Researcher: The surface this binder covers is a helix and the neighbouring strands of a putative Se/S carrier protein-like domain-containing protein from Bacillota.

The target sequence is: MDYYLFAARSVTHAQRMERLLSDAGISAKIRRAGATITERGCGYTLEIPRRHAARAMQACRAGGVLPVKVLFVSDDGMQEVEL

The starting design, a 94-residue minibinder, is: QNENESSFGFSEEFIEILKKQIRKVVPGVEGVEDIEFIDDLARFFLNIQNGNIEFDEDDIEDLVDFLQDIFEDNGFEISSDDAEELLKYFFKKI

This is the structural model for those sequences.
Amino acid sequence: MDYYLFAARSVTHAQRMERLLSDAGISAKIRRAGATITERGCGYTLEIPRRHAARAMQACRAGGVLPVKVLFVSDDGMQEVEL
Amino acid sequence: QNENESSFGFSEEFIEILKKQIRKVVPGVEGVEDIEFIDDLARFFLNIQNGNIEFDEDDIEDLVDFLQDIFEDNGFEISSDDAEELLKYFFKKI
């Protein structure tokens, strides 16, 4: 199952991104998952369905609230990507 | 004039209840006058209600950590015991 994670430095950062995505009609789930964020080992991610990733990034850019990094998760593992 | 501060998913009644409970649980915290702080907290409780936050339902400490992080992000502090009290109140209300 393929999906994207938008990494957030804090819970409020994640919530602000989630609001932008929700306003754009994109459902995303906030998770407390330190293993997926490289800065401290403690952090948050938004899980974004693969089909919505480009629209999700456009919404974040338009709202000025950007992820720290974007990860693509697949059967082959997890890799940092640019959207 | 009392405008709804956030009409999307928030009611004026909920916001006032939230402020009252923060004053009760964390007396003296100046955050209740901070619009961004109250909005971040209200958003958090709405996201729990809507299933937009993944957390361990058997481990309230997971949610305590979320709540403490929201306080810290806004420059405020709350003890673990007080955060738990606030969460238990709102789980009964939500």

How do they meet?

Modeller: The binder's second helix lies against target Thr12, Gln15, Arg16 and Arg19. The following loop pairs with the backbone of target Ile30, and the third helix covers the patch around target Val11, Arg32 and Tyr44. These structures, and the effect of every mutation, are computed predictions rather than measurements.

Researcher: The first step is Asp40 to Glu with Arg43 to Leu, in the second helix. Asp40 touches target Thr12 and Gln15 and forms a salt bridge with Arg16, while Arg43 rests against target Gln15 and Arg19. Is this variant worth synthesizing for tighter binding?

Modeller: No, it is predicted to bind worse, so the starting design stays. Glu40 hydrogen-bonds to target Val11 and Thr12 but loses the salt bridge, and Leu43 touches only target Gln15. Binder Asp73 also loses some hydrogen bonding. The longer acid may shift the fit, though either mutation could be responsible.

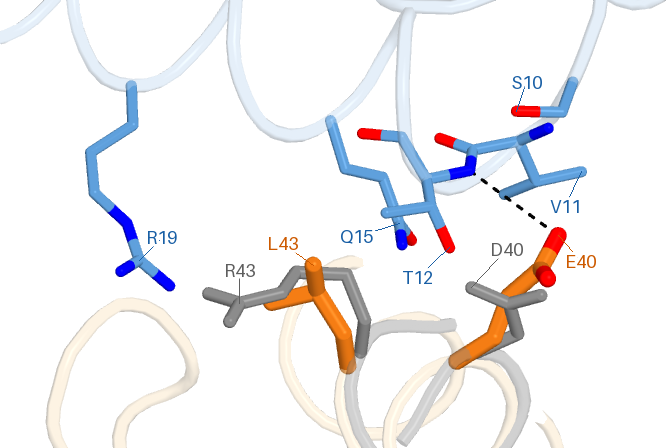
Asp40 to Glu and Arg43 to Leu near target Thr12, Gln15 and Arg19, with the old binder laid onto the new pose, old side chains gray, new ones orange and target residues blue. Each close-up shows one of several predicted models, with close polar atoms joined by dashes; the text follows the consensus of the predictions, so the two can differ.

Researcher: Next come Glu3 to Phe and Asn52 to Ile, both in loops. Glu3 has no steady target contact, while Asn52 hydrogen-bonds to target Glu18 and pairs backbones with Ile30. Does this improve binding, or is it a liability?

Modeller: It improves predicted binding, and both mutations enter the running best. Ile52 keeps the backbone bond and lies against target Glu18 and Ile30. Phe3 finds no lasting partner, so added nonpolar contact at position 52 is a plausible, unisolated cause.

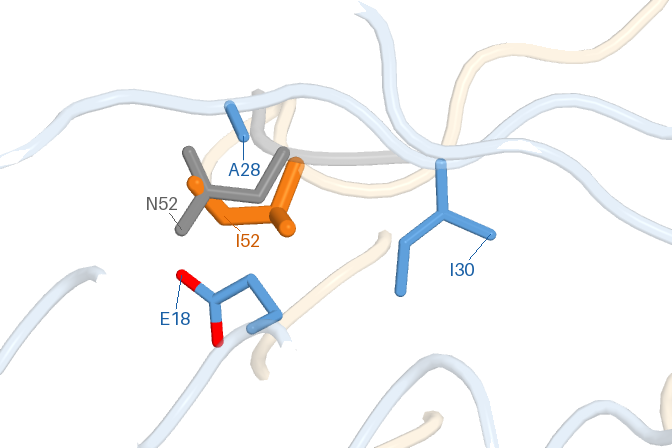
Asn52 to Ile beside target Glu18, Ala28 and Ile30.

Researcher: In the third helix, take Phe66 to Leu and Ile70 to Val. Phe66 contacts target Val11, Arg32 and Tyr44, and Ile70 contacts target Val11. If built, would this beat the running best?

Modeller: Most likely yes, by prediction, and both are carried forward. Leu66 keeps target Arg32 and Tyr44, while Val70 meets target Thr12. Neither touches Val11, but smaller side chains may let the helix settle more comfortably.

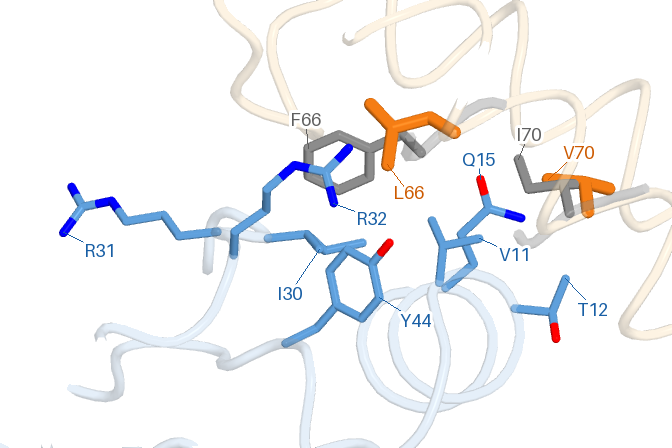
Phe66 to Leu and Ile70 to Val with target Val11, Thr12, Arg32 and Tyr44.

Researcher: Consider Lys19 to Arg in the first helix and Asp39 to Glu in the second. Neither old residue steadily touches the target. Is the variant likely to gain or lose affinity?

Modeller: It is expected to lose affinity and is dropped. The new residues make no steady contact either, so the interface doesn't explain the loss.

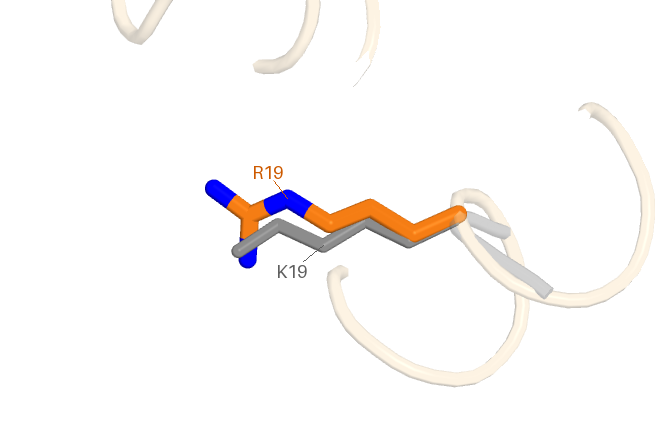
Lys19 to Arg, with no target residue near enough to draw.

Researcher: Rate Leu66 to Phe with Asp73 to His as positive, negative or null. Leu66 touches target Arg32 and Tyr44, and Asp73, further along the third helix, hydrogen-bonds to target Ser10 and Thr12.

Modeller: Most likely negative for predicted affinity, so the running best stands. Phe66 regains target Val11 and binder Asp69 gains contacts, but His73 keeps only the hydrogen bond to target Ser10. Losing the bonds to Thr12 may matter, as may the restored bulk at position 66.

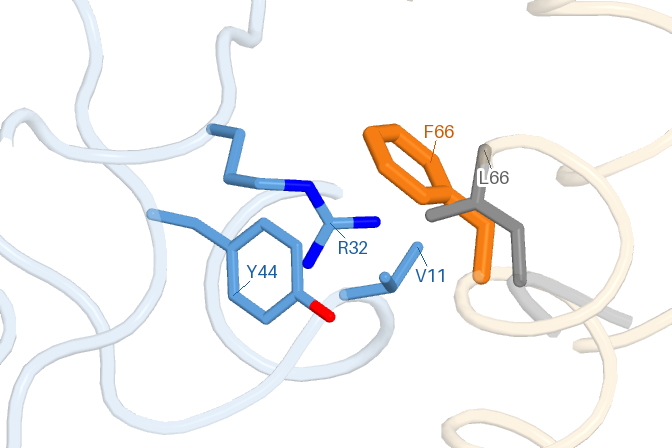
Leu66 to Phe among target Val11, Arg32 and Tyr44.

Researcher: Now Lys19 to Arg comes with Asp69 to Glu. Lys19 has no steady partner, and Asp69, in the third helix, hydrogen-bonds to target Tyr44. Is this worth making for tighter binding?

Modeller: Probably not; predicted binding looks unchanged, and neither is kept. Glu69 holds that bond and also reaches target Ser10 and Val11, but binder Asp62 and Asp73 lose backbone-mediated bonds to target Arg32 and Thr12. The gains and losses may cancel.

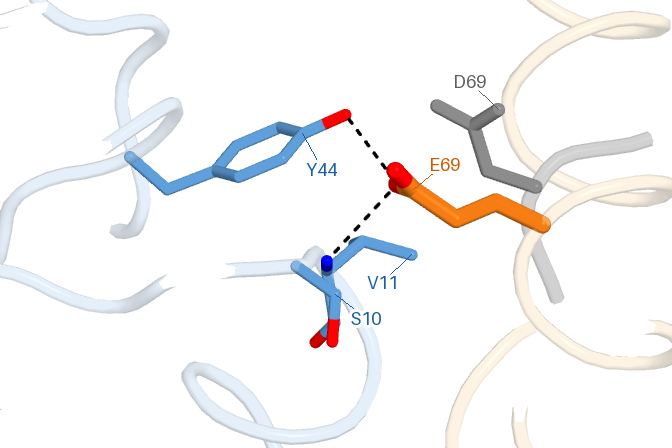
Asp69 to Glu near target Ser10, Val11 and Tyr44.

Researcher: What about Glu36 to Pro with Ile53 to Glu? Glu36, in the second helix, grazes target Arg16, and the loop's Ile53 sits against target Gln15 and Ile30. Is that an improvement or a liability?

Modeller: It is a large predicted liability and is discarded. No reliable bound arrangement emerges, so there are no new contacts to read. Burying a charge against target Ile30 could be costly, and proline could disturb the helix.

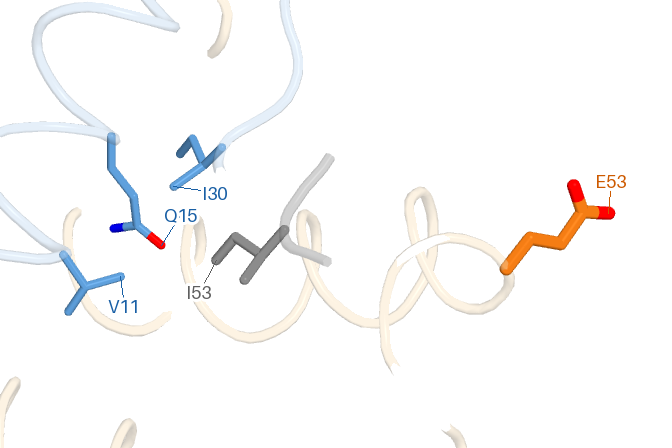
Ile53 to Glu laid onto the earlier design's pose, with target Val11, Gln15 and Ile30.

Researcher: Suppose those residues, with the same starting contacts, change differently: Glu36 to Ser and Ile53 to Arg. Would that beat the running best?

Modeller: Probably not; it is predicted to fall far short, again without a dependable pose. With no proline and the opposite charge, the result suggests that position 53 needs a nonpolar side chain, although both variants also remove Glu36.

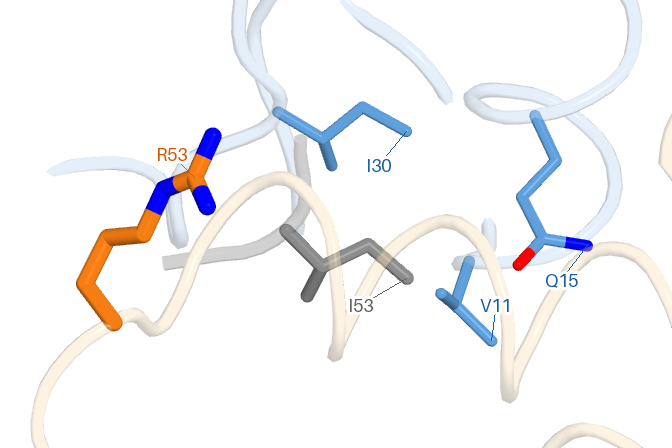
Ile53 to Arg laid onto the earlier design's pose, with target Val11, Gln15 and Ile30.

Researcher: Assess Asp65 to Leu with Leu66 to Val, in the third helix. Asp65 brushes target Arg32, and Leu66 contacts target Arg32 and Tyr44. Does affinity rise or fall?

Modeller: Likely neither; modelled affinity holds, and the running best stays. Leu65 lies against target Arg32, Val66 touches target Val11, Arg32 and Tyr44, and Val70 also reaches Val11. Binder Asp62 loses its backbone-mediated bond to target Arg32. This patch seems to tolerate different aliphatic side chains.

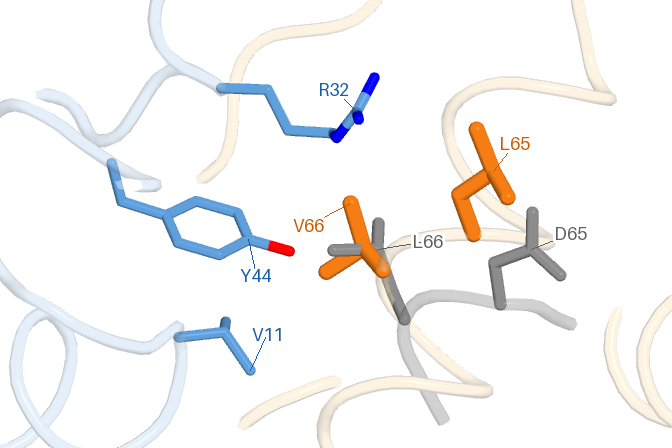
Asp65 to Leu and Leu66 to Val with target Val11, Arg32 and Tyr44.

Researcher: How would you rate Arg43 to Leu with Asn47 to Glu, in the second helix? Arg43 sits against the like-charged target Arg19, and Asn47 hydrogen-bonds to target Gln15.

Modeller: Strongly negative in the prediction, so both are rejected. The binder cannot be placed with confidence. Glu47 might disrupt the bond to target Gln15 and repel target Glu18, but Leu43 may contribute too.

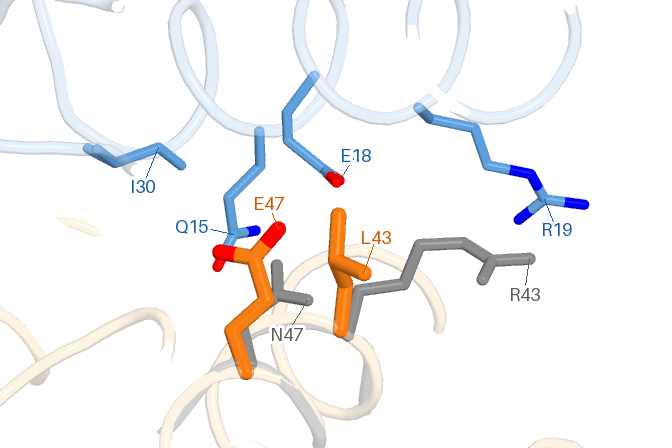
Arg43 to Leu and Asn47 to Glu laid onto the earlier design's pose, near target Gln15, Glu18 and Arg19.

Researcher: Another step pairs Ile53 to Thr with Asp69 to Glu. Ile53 contacts target Gln15 and Ile30, and Asp69 bonds to target Tyr44. Is it worth synthesizing?

Modeller: No, it is expected to bind far worse, with no trustworthy pose. Glu69 appears in an earlier neutral pair, so suspicion falls on Thr53. Threonine is branched like isoleucine but smaller and polar, and probably covers target Ile30 poorly.

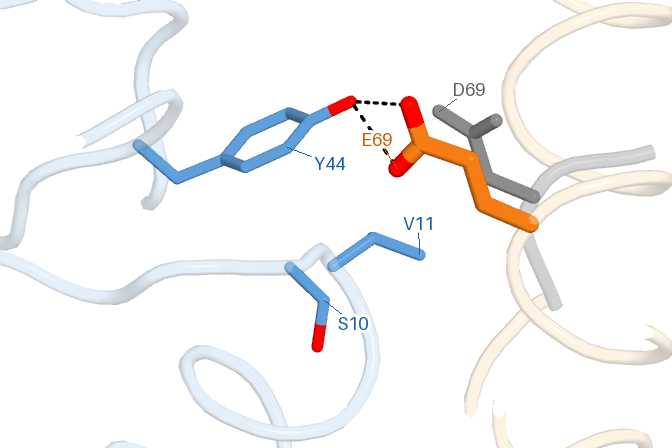
Asp69 to Glu beside target Ser10, Val11 and Tyr44.

Researcher: Take Arg43 to Gln and Asn47 to Arg, replacing the residues that touch target Arg19 and Gln15 respectively. Does that help, or is it a liability?

Modeller: It is a predicted liability and is not kept. Arg47 leans on target Gln15 and forms a salt bridge with target Glu18, while Gln43 only skims target Gln15 and Arg19. The new bridge apparently cannot repay the lost hydrogen bond and packing.

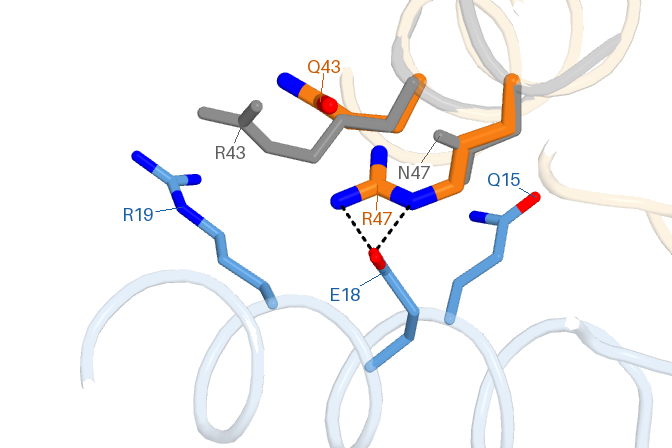
Arg43 to Gln and Asn47 to Arg with target Gln15, Glu18 and Arg19.

Researcher: Now consider Ile52 to Phe and Asp65 to Gln. Ile52 lies against target Glu18 and Ile30, and Asp65 just reaches target Arg32. Would this variant outdo the running best?

Modeller: Probably not; its computed binding falls far short. Phe52 keeps the backbone bond to target Ile30 but loses the packing, Gln65 has no steady partner, and binder Asp62 loses its backbone-mediated bond to target Arg32. A flat ring may fit poorly where isoleucine nestles.

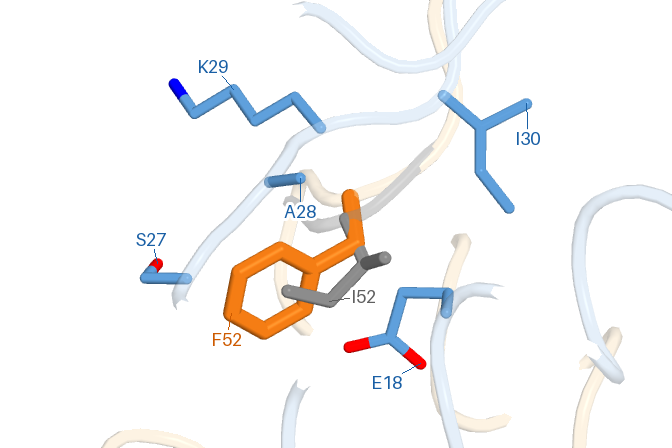
Ile52 to Phe near target Glu18, Ala28, Lys29 and Ile30.

Researcher: Assess Phe44 to Tyr with Ile53 to His. Phe44, in the second helix, has a backbone-mediated hydrogen bond with target Gln15, and Ile53 touches target Gln15 and Ile30. Is affinity gained or lost?

Modeller: A large loss is predicted, with no convincing placement, so neither is kept. Histidine is another more polar replacement for Ile53, which fits the pattern, though the added hydroxyl at position 44 could also hurt.

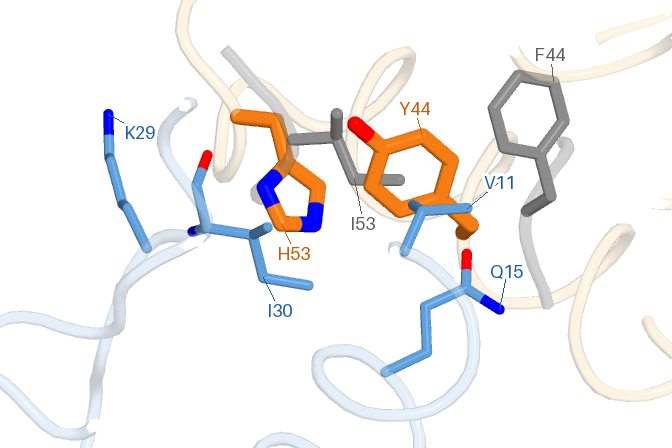
Phe44 to Tyr and Ile53 to His laid onto the earlier design's pose, near target Val11, Gln15 and Ile30.

Researcher: Rate Arg43 to Glu with Asn74 to Thr. Arg43 rests on target Arg19, and Asn74, in the third helix, grazes target Thr12.

Modeller: Most likely negative for modelled affinity, leaving the running best unchanged. Glu43 touches target Gln15 and sits near target Glu18 instead of pairing with Arg19. Thr74 has no steady contact, and Asp73 loses its bond to the backbone of target Thr12, despite some added packing nearby. The charge reversal may simply exchange one repulsion for another.

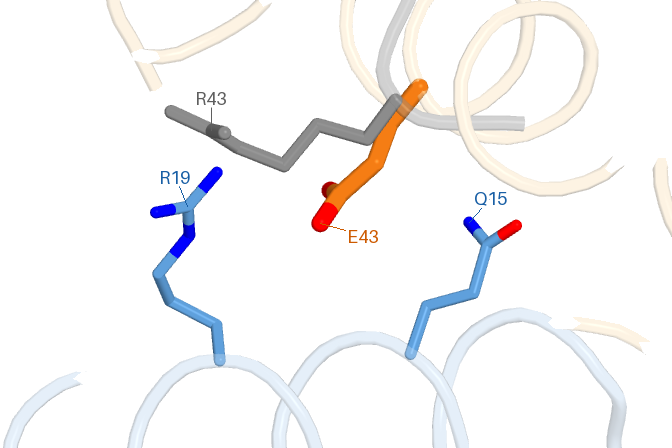
Arg43 to Glu beside target Gln15 and Arg19.

Researcher: Then there is Asp40 to Asn with Asn47 to Ser. Asp40 touches target Thr12 and Gln15 and bridges to Arg16, while Asn47 bonds to target Gln15. Is this worth making?

Modeller: No, predicted binding is far worse. Asn40 loses the salt bridge, both new residues make only glancing contact, and binder Phe44 loses its bond to target Gln15. Binder Asp69 gains a bridge to target Arg32, but that seemingly cannot offset a loosened second helix.

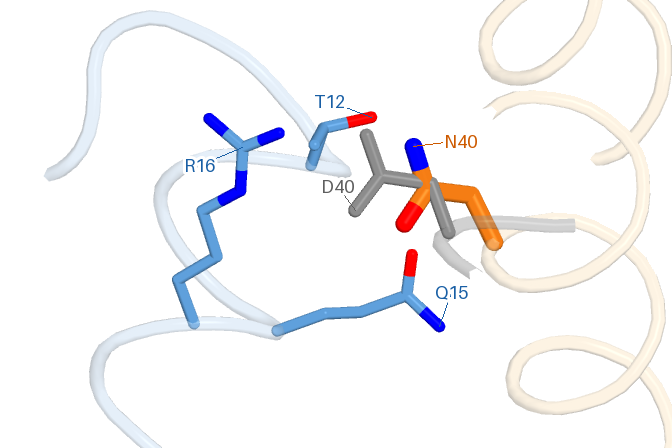
Asp40 to Asn with target Thr12, Gln15 and Arg16.

Researcher: Which design is best overall?

Modeller: The one from the third step, carrying Glu3 to Phe, Asn52 to Ile, Phe66 to Leu and Ile70 to Val. It is predicted to bind far better than the start, with a confidently modelled interface.

Its sequence is: QNFNESSFGFSEEFIEILKKQIRKVVPGVEGVEDIEFIDDLARFFLNIQNGIIEFDEDDIEDLVDLLQDVFEDNGFEISSDDAEELLKYFFKKI

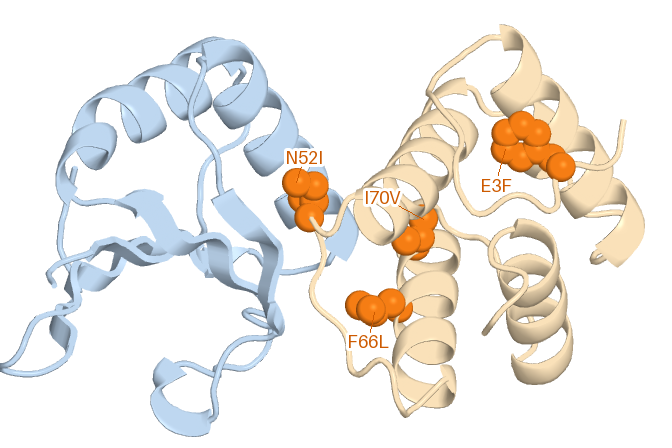
The whole final complex, with the target pale blue, the binder pale orange and side chains that differ from the start as orange spheres.

Researcher: What does this target want from a binder?

Modeller: Because the mutations come in pairs, individual preferences are inferences. The predictions favor a loop with isoleucine at positions 52 and 53 against target Ile30, and Glu54 pairing with that backbone while bridging to target Arg31. In the second helix, they favor Asp40 opposite target Arg16, Asn47 bonding to target Gln15, and Arg43 despite its like-charged neighbour. In the third, they favor modest aliphatic side chains at 66 and 70, with acids at 62, 69 and 73 engaging target Arg32, Tyr44, and Ser10 and Thr12 respectively.

They argue against polar or charged residues at 53, an aromatic ring at 52 and perhaps 66, acids near target Glu18, and giving up the hydrogen bonds around target Thr12 and Gln15 for extra contact elsewhere.